# Fitting a nanobody to 7,8-dihydroneopterin aldolase

How do you cover a protein's greasy patches without burying the neighbouring charges unpaired? That was the problem at this largely helical site on 7,8-dihydroneopterin aldolase from Alphaproteobacteria, where leucines and a tryptophan sat among carboxylates, amides and arginines.

Target: MAHGRCARRRRMNIRQSTIFVRGLRVDASIGVYPHEHESTQPIFINVRLDLGDTPPPVDDRLGETIDYEAVANQAKLLAKQGHVQLVETLAERLANWCLEDPRVKAVTVRIEKPNALAAADAAGVEITRVCDGKETR

Starting nanobody: EVQLVESGGGLVQPGRSLTLSCAASGFTVLVYSMGWYRQAPGKQRELVAAIISSGTDYADSVKGRFTISRDNAKNSIYLQMNSLRPEDTALYYCARGGLFFSEDNASYWGQGTQVTVSS

In silico complex, binder last:
């Protein structure tokens, strides 16, 4: 019997793919304090998309991967639609948009306000949302 | 509500050019994958060209002759078709996909615009 099937290692057959945008700087009108309504401030947006068991690319085609530039563009659009009081609100909106694509199994969005606390590098929120009910996909 | 409206089709002679337009409403074209598909009589619908934020892709049969483009201010995509051939005769559809572009991932379709290349 040939040893070709000794690669029955199950974990090698399970692939987890993620796509990310890290450290996206956006100048946003965000926050609850009066001075935050008067001008924009930098925020940093981090997005991680869990695609689950996605086949590897074979043909080097656009249809074989997620358009992470679209993710960055949506983050900028949502951050600039008008004043947002809570960083959580922006994070939720971006997460919901990412989950519109059925191949996105989970999304983690972290938004950081580097100027929020003088003694800290940043304060912010990180949320994770998962796509339940996969049978309708 | 998501709507896609194609225009610009017509009857043209071989070797000539034509520009198709697709006006989108209910969403922002910049952040979705978009594509042009065509269906000739008796054939299955096929992808012609796709556009995403970072690039474009084309069917081999149209490379070098067709160009997909996007105008974000008009929330529209276009297909410039040069050096048209009789085999380009088809009903052309605009379609929207998701974060992945996939030939079978389009969720919203326009009504189509007819292109006929004939002497």
């Amino acid at each position: 019997m040939a040893h070709g099937r000794c690669a029955r290692r199950r974990r090698m057959n399970i692939r987890q793919s993620t796509i990310f945008v890290r450290g996206l700087r956006v100048d946003a009108s965000i926050g609850v304090y009066p001075h935050e309504h008067e001008s924009t401030q930098p925020i940093f947006i981090n997005v991680r998309l869990d695609l689950g068991d996605t086949p590897p690319p074979v043909d080097d085609r656009l249809g074989e991967t997620i358009d992470y530039e679209a993710v960055a563009n949506q983050a900028k659009l949502l951050a600039k639609q008008g004043h947002v009081q809570l960083v959580e609100t922006l994070a939720e909106r971006l997460a919901n948009w990412c989950l519109e694509d059925p191949r996105v199994k989970a999304v983690t969005v972290r938004i950081e306000k580097p100027n929020a606390l003088a003694a800290a590098d940043a304060a912010g929120v990180e949320i994770t949302r998962v796509c339940d009910g996969k049978e309708t996909r | 509500e998501v709507q896609l409206v194609e225009s610009g089709g017509g009857l043209v002679q071989p070797g000539r050019s034509l520009t198709l337009s697709c006006a989108a409403s209910g969403f922002t074209v910049l952040v979705y994958s978009m594509g042009w598909y065509r269906q000739a009589p008796g054939k299955q619908r096929e992808l012609v060209a796709a556009i995403i934020s970072s690039g474009t892709d084309y069917a081999d049969s149209v490379k070098g002759r067709f160009t997909i483009s996007r105008d974000n201010a008009k929330n529209s995509i276009y297909l410039q078709m040069n050096s048209l051939r009789p085999e380009d005769t088809a009903l052309y559809y605009c379609a929207r996909g998701g974060l992945f572009f996939s030939e079978d991932n389009a969720s919203y379709w326009g009504q189509g615009t007819q292109v006929t290349v004939s002497s």

All structures and outcomes here were computed, and none was measured. Numbering is sequential along each chain and follows no antibody scheme. Each mutant was built from, and compared with, the best design so far, the incumbent. Swaps are always in the binder.

## 1. S53→T and F100→V

In CDR2, S53 hydrogen-bonded to target D67 and N73 and touched E69 and A70. In CDR3, F100 lay against target L51, T65, I66 and R103. The predicted outcome was a loss of binding. No reliable pose emerged, but threonine's methyl may have crowded a snug polar site, or valine may have covered too little surface.

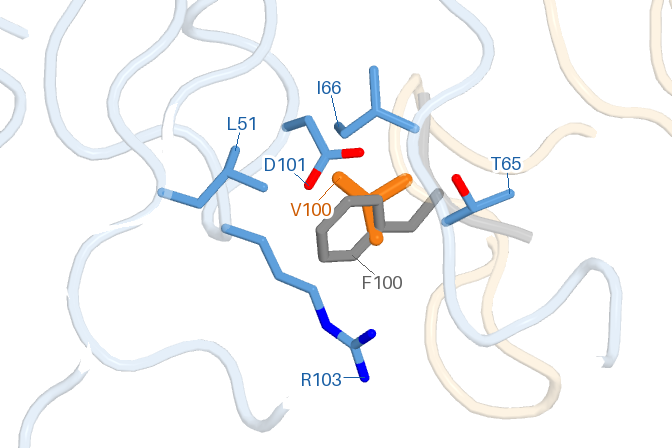
F100→V near target L51, T65, I66 and R103, with the old side chain gray, the new one orange and target residues blue. Dashes in these pictures mark polar contacts in a single prediction; the discussion ignores those that don't recur across predictions.

## 2. L30→A and F101→S

L30 in CDR1 rested on target N73, and F101 in CDR3 on target G63. With both shortened, the binder was expected to bind far worse. It could not be placed with confidence. Lost packing was a reasonable guess, though neither swap could be singled out.

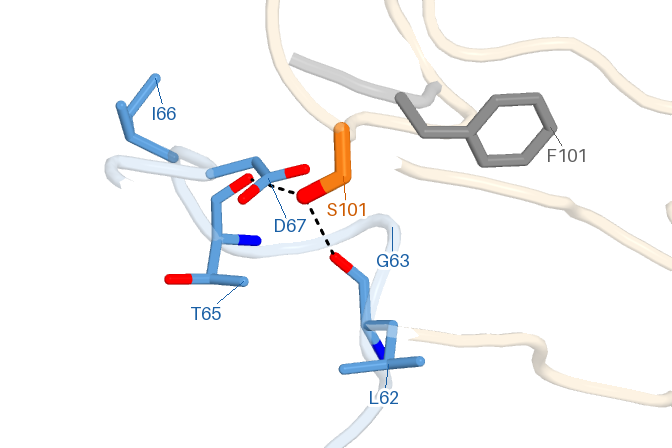
F101→S beside target L62, G63, T65, I66 and D67.

## 3. S54→P and L99→F

S54 in CDR2 touched target E69. L99 in CDR3 nestled against target I66, W97, C98 and D101, with backbone hydrogen bonds to D67 and D101. Once these swaps were made, predicted recognition deteriorated sharply, leaving no trustworthy pose. Proline restricts the backbone and lacks an amide hydrogen, so it may have distorted CDR2.

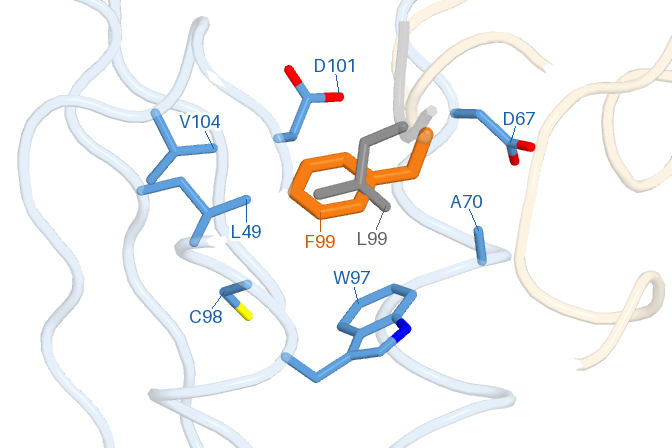
L99→F among target D67, W97, C98 and D101.

## 4. L30→I and Y32→D

L30 contacted target N73, while Y32, also in CDR1, hydrogen-bonded to target W97 and E100. The result was a large loss of computed binding. The pose was uncertain, but aspartate probably fell short of tyrosine's partners while bringing negative charge toward target E100.

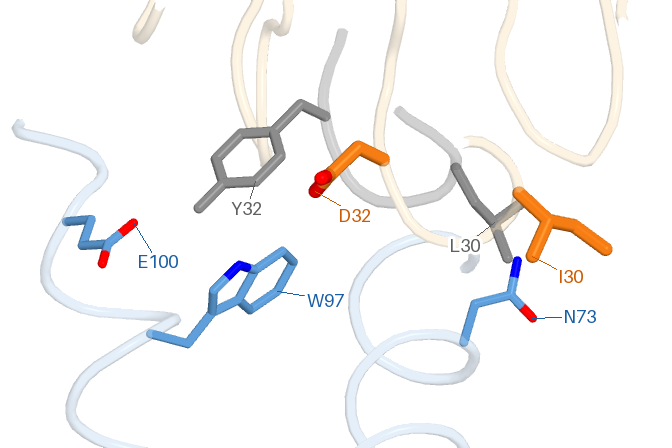
Y32→D and L30→I with target N73, W97 and E100.

## 5. L99→W and F101→N

L99 occupied the patch around target I66 and W97, and F101 leaned on target G63. With these swaps in place, the binder was predicted to bind better, and this mutant became the incumbent.

The pose shifted. W99 settled on target L62 and G63, while N101 had no consistent partner. Binder F100 left target I66, D101 and R103 for R61, binder Y32 added packing against target E100, and binder S54 gained a backbone hydrogen bond to target D67. The benefit may have come from this wider rearrangement.

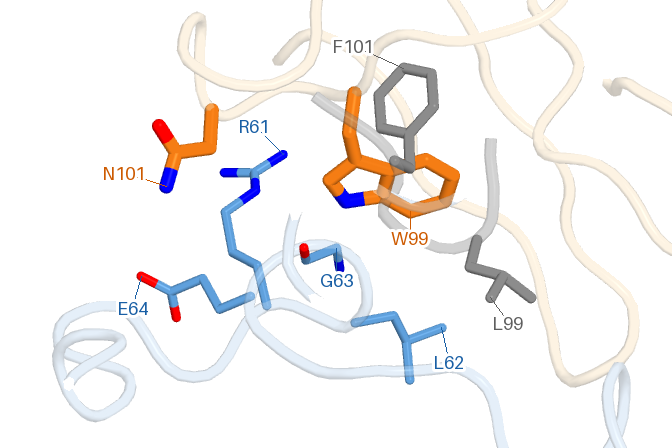
L99→W and F101→N near target R61, L62, G63 and E64, with the old binder laid onto the new pose.

## 6. W99→L and S102→G

W99 covered target L62 and G63, whereas S102 in CDR3 made no lasting contact. After these swaps, modelled recognition improved, and the mutant took over as incumbent.

The restored L99 touched target G63 without returning to its original patch. G102 only grazed the same residue, and binder N101 gained packing on target E64. Glycine's backbone freedom may have helped the loop settle, although its contribution was not isolated.

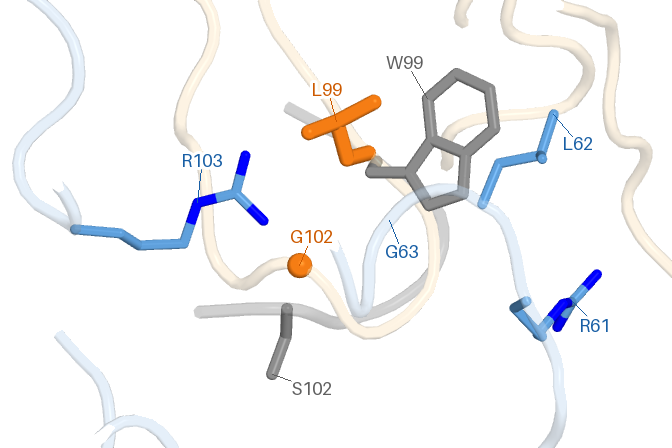
W99→L and S102→G near target R61, L62, G63 and R103.

## 7. V31→Q and G102→K

V31 in CDR1 fitted against target N73, Q74 and W97, and G102 skimmed target G63. The outcome was a steep drop in predicted binding, with no dependable pose. Glutamine may have been too long and polar for valine's niche, or lysine may have cost CDR3 its flexibility.

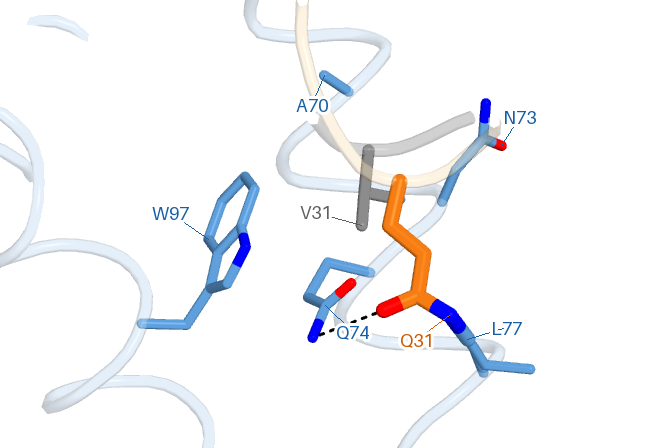
V31→Q among target A70, N73, Q74, L77 and W97.

## 8. I52→Y and F100→W

I52 in CDR2 pressed on target L62 and D67, and F100 on target R61. Carrying both larger side chains, the binder was expected to bind far worse.

In a shifted pose, Y52 kept only target L62. W100 reached the target surface around L51, I66 and R103, and binder L99 returned to target I66 and W97. Meanwhile, binder S54 lost target E69, and binder Y58 lost a backbone hydrogen bond to target R61. The extra CDR3 packing apparently did not make up for a loosened CDR2.

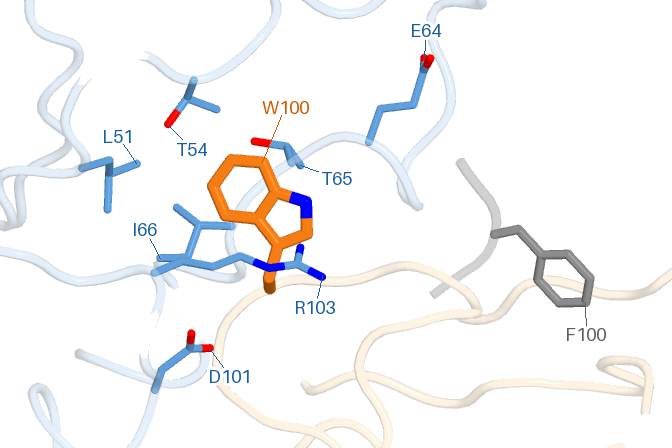
F100→W near target L51, T65, I66 and R103, with the old binder laid onto the new pose.

## 9. N101→F and E103→R

In the incumbent, N101 hydrogen-bonded to target D59 and touched R61 and E64. Binder E103, further along CDR3, had no regular partner. With the swaps made, predicted recognition deteriorated badly.

The pose moved, placing F101 on target L62 and G63 and the new arginine against the target's own R103. Binder L99 returned to target I66 and W97, while binder F100 lost target R61. Charge repulsion and the loss of asparagine's hydrogen bond were both plausible causes.

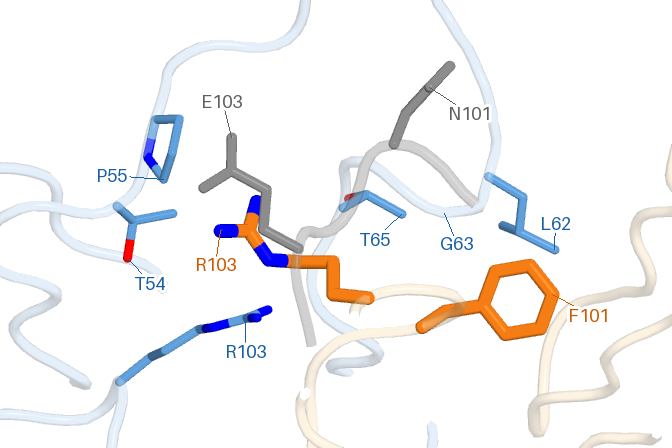
N101→F and E103→R near target L62, G63 and R103, with the old binder laid onto the new pose.

## 10. Y32→I and I52→K

Y32 both packed against and hydrogen-bonded to target W97 and E100, while I52 met target L62 and D67. The computed outcome was a major loss of binding. No convincing pose remained. Isoleucine cannot form tyrosine's side-chain hydrogen bonds, and lysine's charge may have been poorly suited to lying against a leucine.

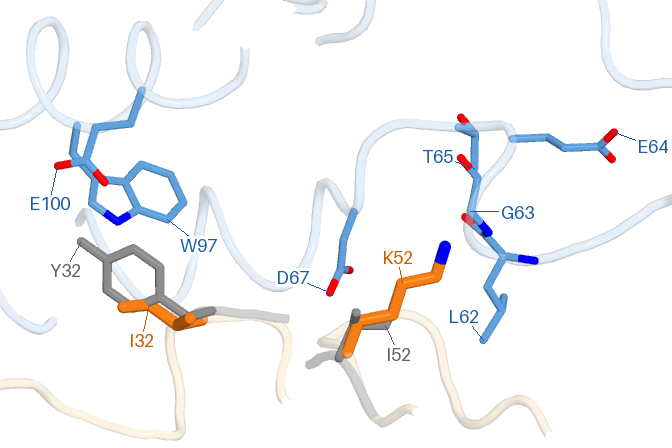
I52→K and Y32→I near target L62, D67, W97 and E100, with the mutant laid onto the earlier design's pose.

## 11. L30→I and I52→S

L30 sat on target N73, and I52 spanned target L62 and D67. With this pair in place, the binder was predicted to bind much more weakly, and its position was unresolved. Serine probably gave up nonpolar packing, though L30→I, also present in mutant 4, could have contributed.

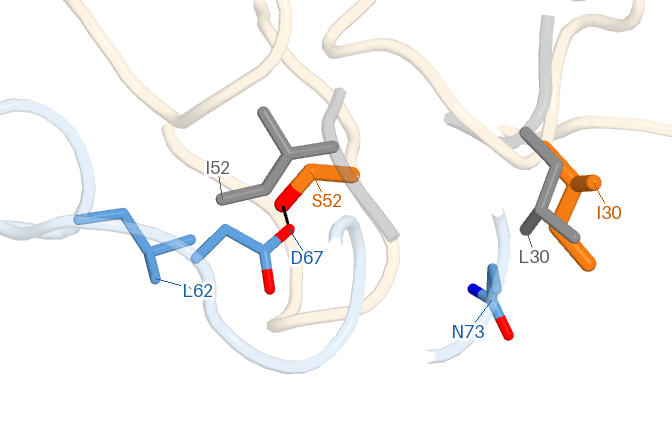
I52→S and L30→I with target L62, D67 and N73.

## 12. T28→W and N101→E

T28 in CDR1 touched target L77, and N101 engaged target D59, R61 and E64. Following these swaps, modelled recognition fell steeply.

W28 spread across target Q74, L77 and Q81, but E101 merely brushed target G63. The shifted pose broke binder S53's hydrogen bond to target N73 and took binder Y58 and F100 off target R61. Glutamate may have been repelled by target D59 and E64, or tryptophan may have tilted the binder.

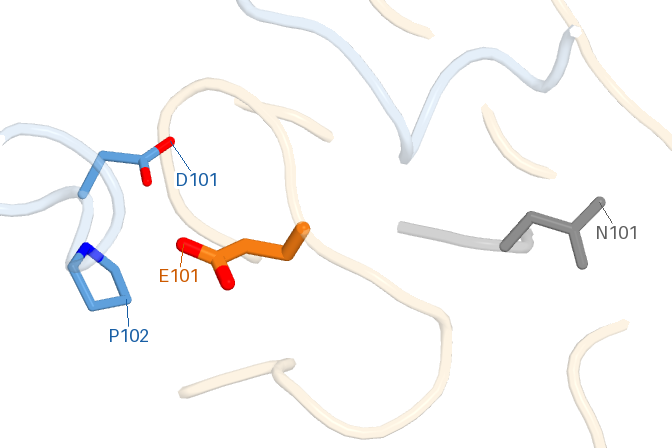
N101→E near target D101 and P102, with the old binder laid onto the new pose.

## 13. G55→H and D57→M

In CDR2, G55 lightly touched target L62, and D57 formed a salt bridge with target R61. The predicted result was a large loss of binding, without a reliable pose. Methionine could not replace the charge pairing, and histidine may have strained a turn suited to glycine.

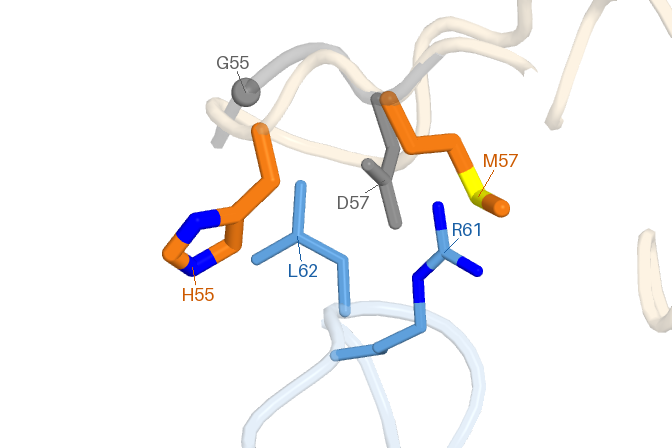
D57→M and G55→H near target R61 and L62, with the mutant laid onto the earlier design's pose.

## 14. D57→H and F100→Y

Both old residues held target R61, D57 by charge and F100 by packing. With them replaced, the binder was expected to bind far worse. No pose was secure enough to interpret. Mostly neutral histidine would be a poor salt-bridge partner, though tyrosine's added hydroxyl may also have mattered.

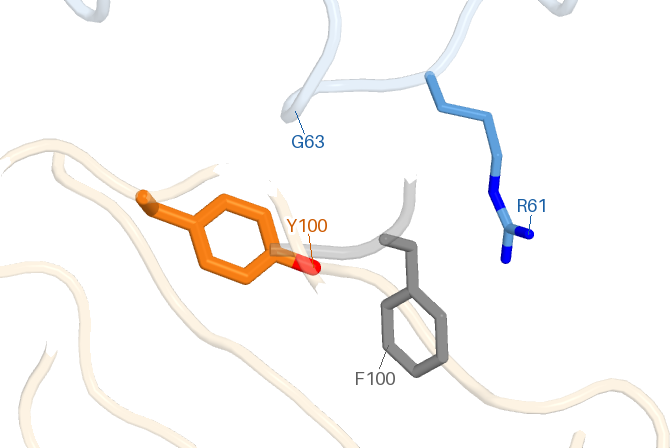
F100→Y near target R61 and G63, with the mutant laid onto the earlier design's pose.

## 15. I52→S and G102→S

I52 lay against target L62 and D67, and G102 just reached target G63. When both became serine, predicted recognition deteriorated greatly, and the placement was uncertain. As in mutant 11, lost isoleucine packing was a likely factor, perhaps compounded by a stiffer CDR3.

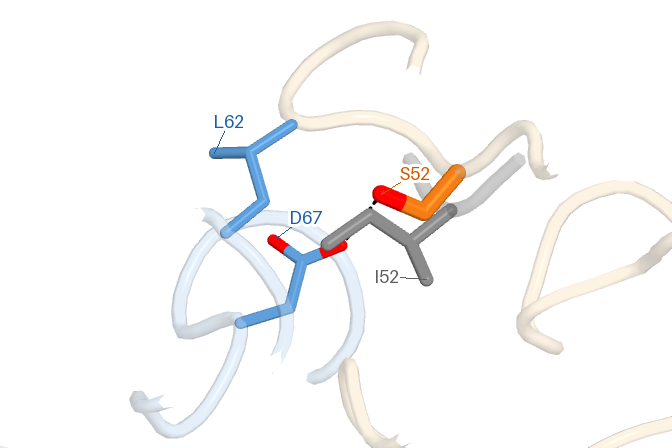
I52→S beside target L62 and D67.

## 16. S53→F and S54→N

Both serines hydrogen-bonded to target D67 and touched E69, and S53 also reached target A70 and N73. The outcome was a severe loss of predicted binding. No credible pose emerged, but larger side chains probably kept CDR2 from approaching the helix closely.

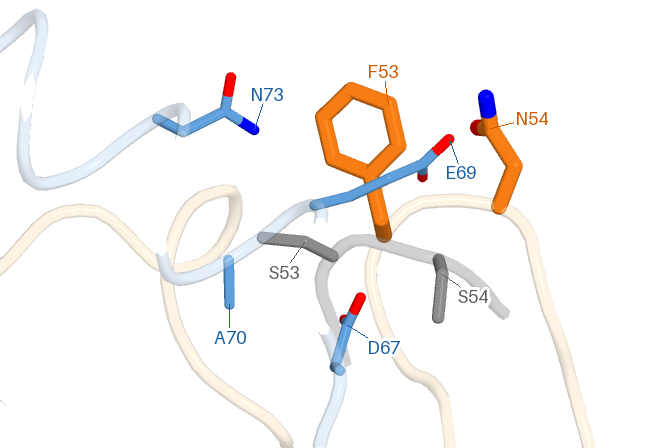
S53→F and S54→N against target D67, E69, A70 and N73.

## What the predictions favored

The best design was mutant 6, which differed from the start by F101→N and S102→G. Its predicted binding was far better than the starting nanobody's, with moderate confidence in the modelled interface.

Final nanobody: EVQLVESGGGLVQPGRSLTLSCAASGFTVLVYSMGWYRQAPGKQRELVAAIISSGTDYADSVKGRFTISRDNAKNSIYLQMNSLRPEDTALYYCARGGLFNGEDNASYWGQGTQVTVSS

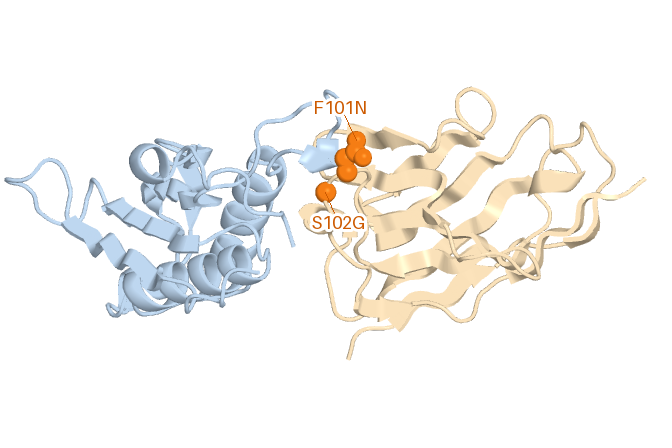
The final complex, with the target pale blue, the binder pale orange and side chains that differ from the start as orange spheres.

Because swaps came in pairs, the preferences of individual positions remain inferences. In CDR1, the predictions favored leucine at 30 against target N73, compact nonpolar V31 beside target W97, and Y32's ring and hydroxyl for target W97 and E100.

In CDR2, they favored aliphatic I52 on target L62, small serines at 53 and 54 near target D67, and acidic D57 opposite target R61. In CDR3, they favored L99 on target G63, F100 on target R61, a neutral amide at 101 near target D59 and E64, and flexible glycine at 102.

The predictions argued against crowding CDR2, removing its salt bridge, or bringing like charges together. They also gave no reason to chase packing for its own sake: mutants that gained it while losing CDR2 contacts were predicted to bind far worse.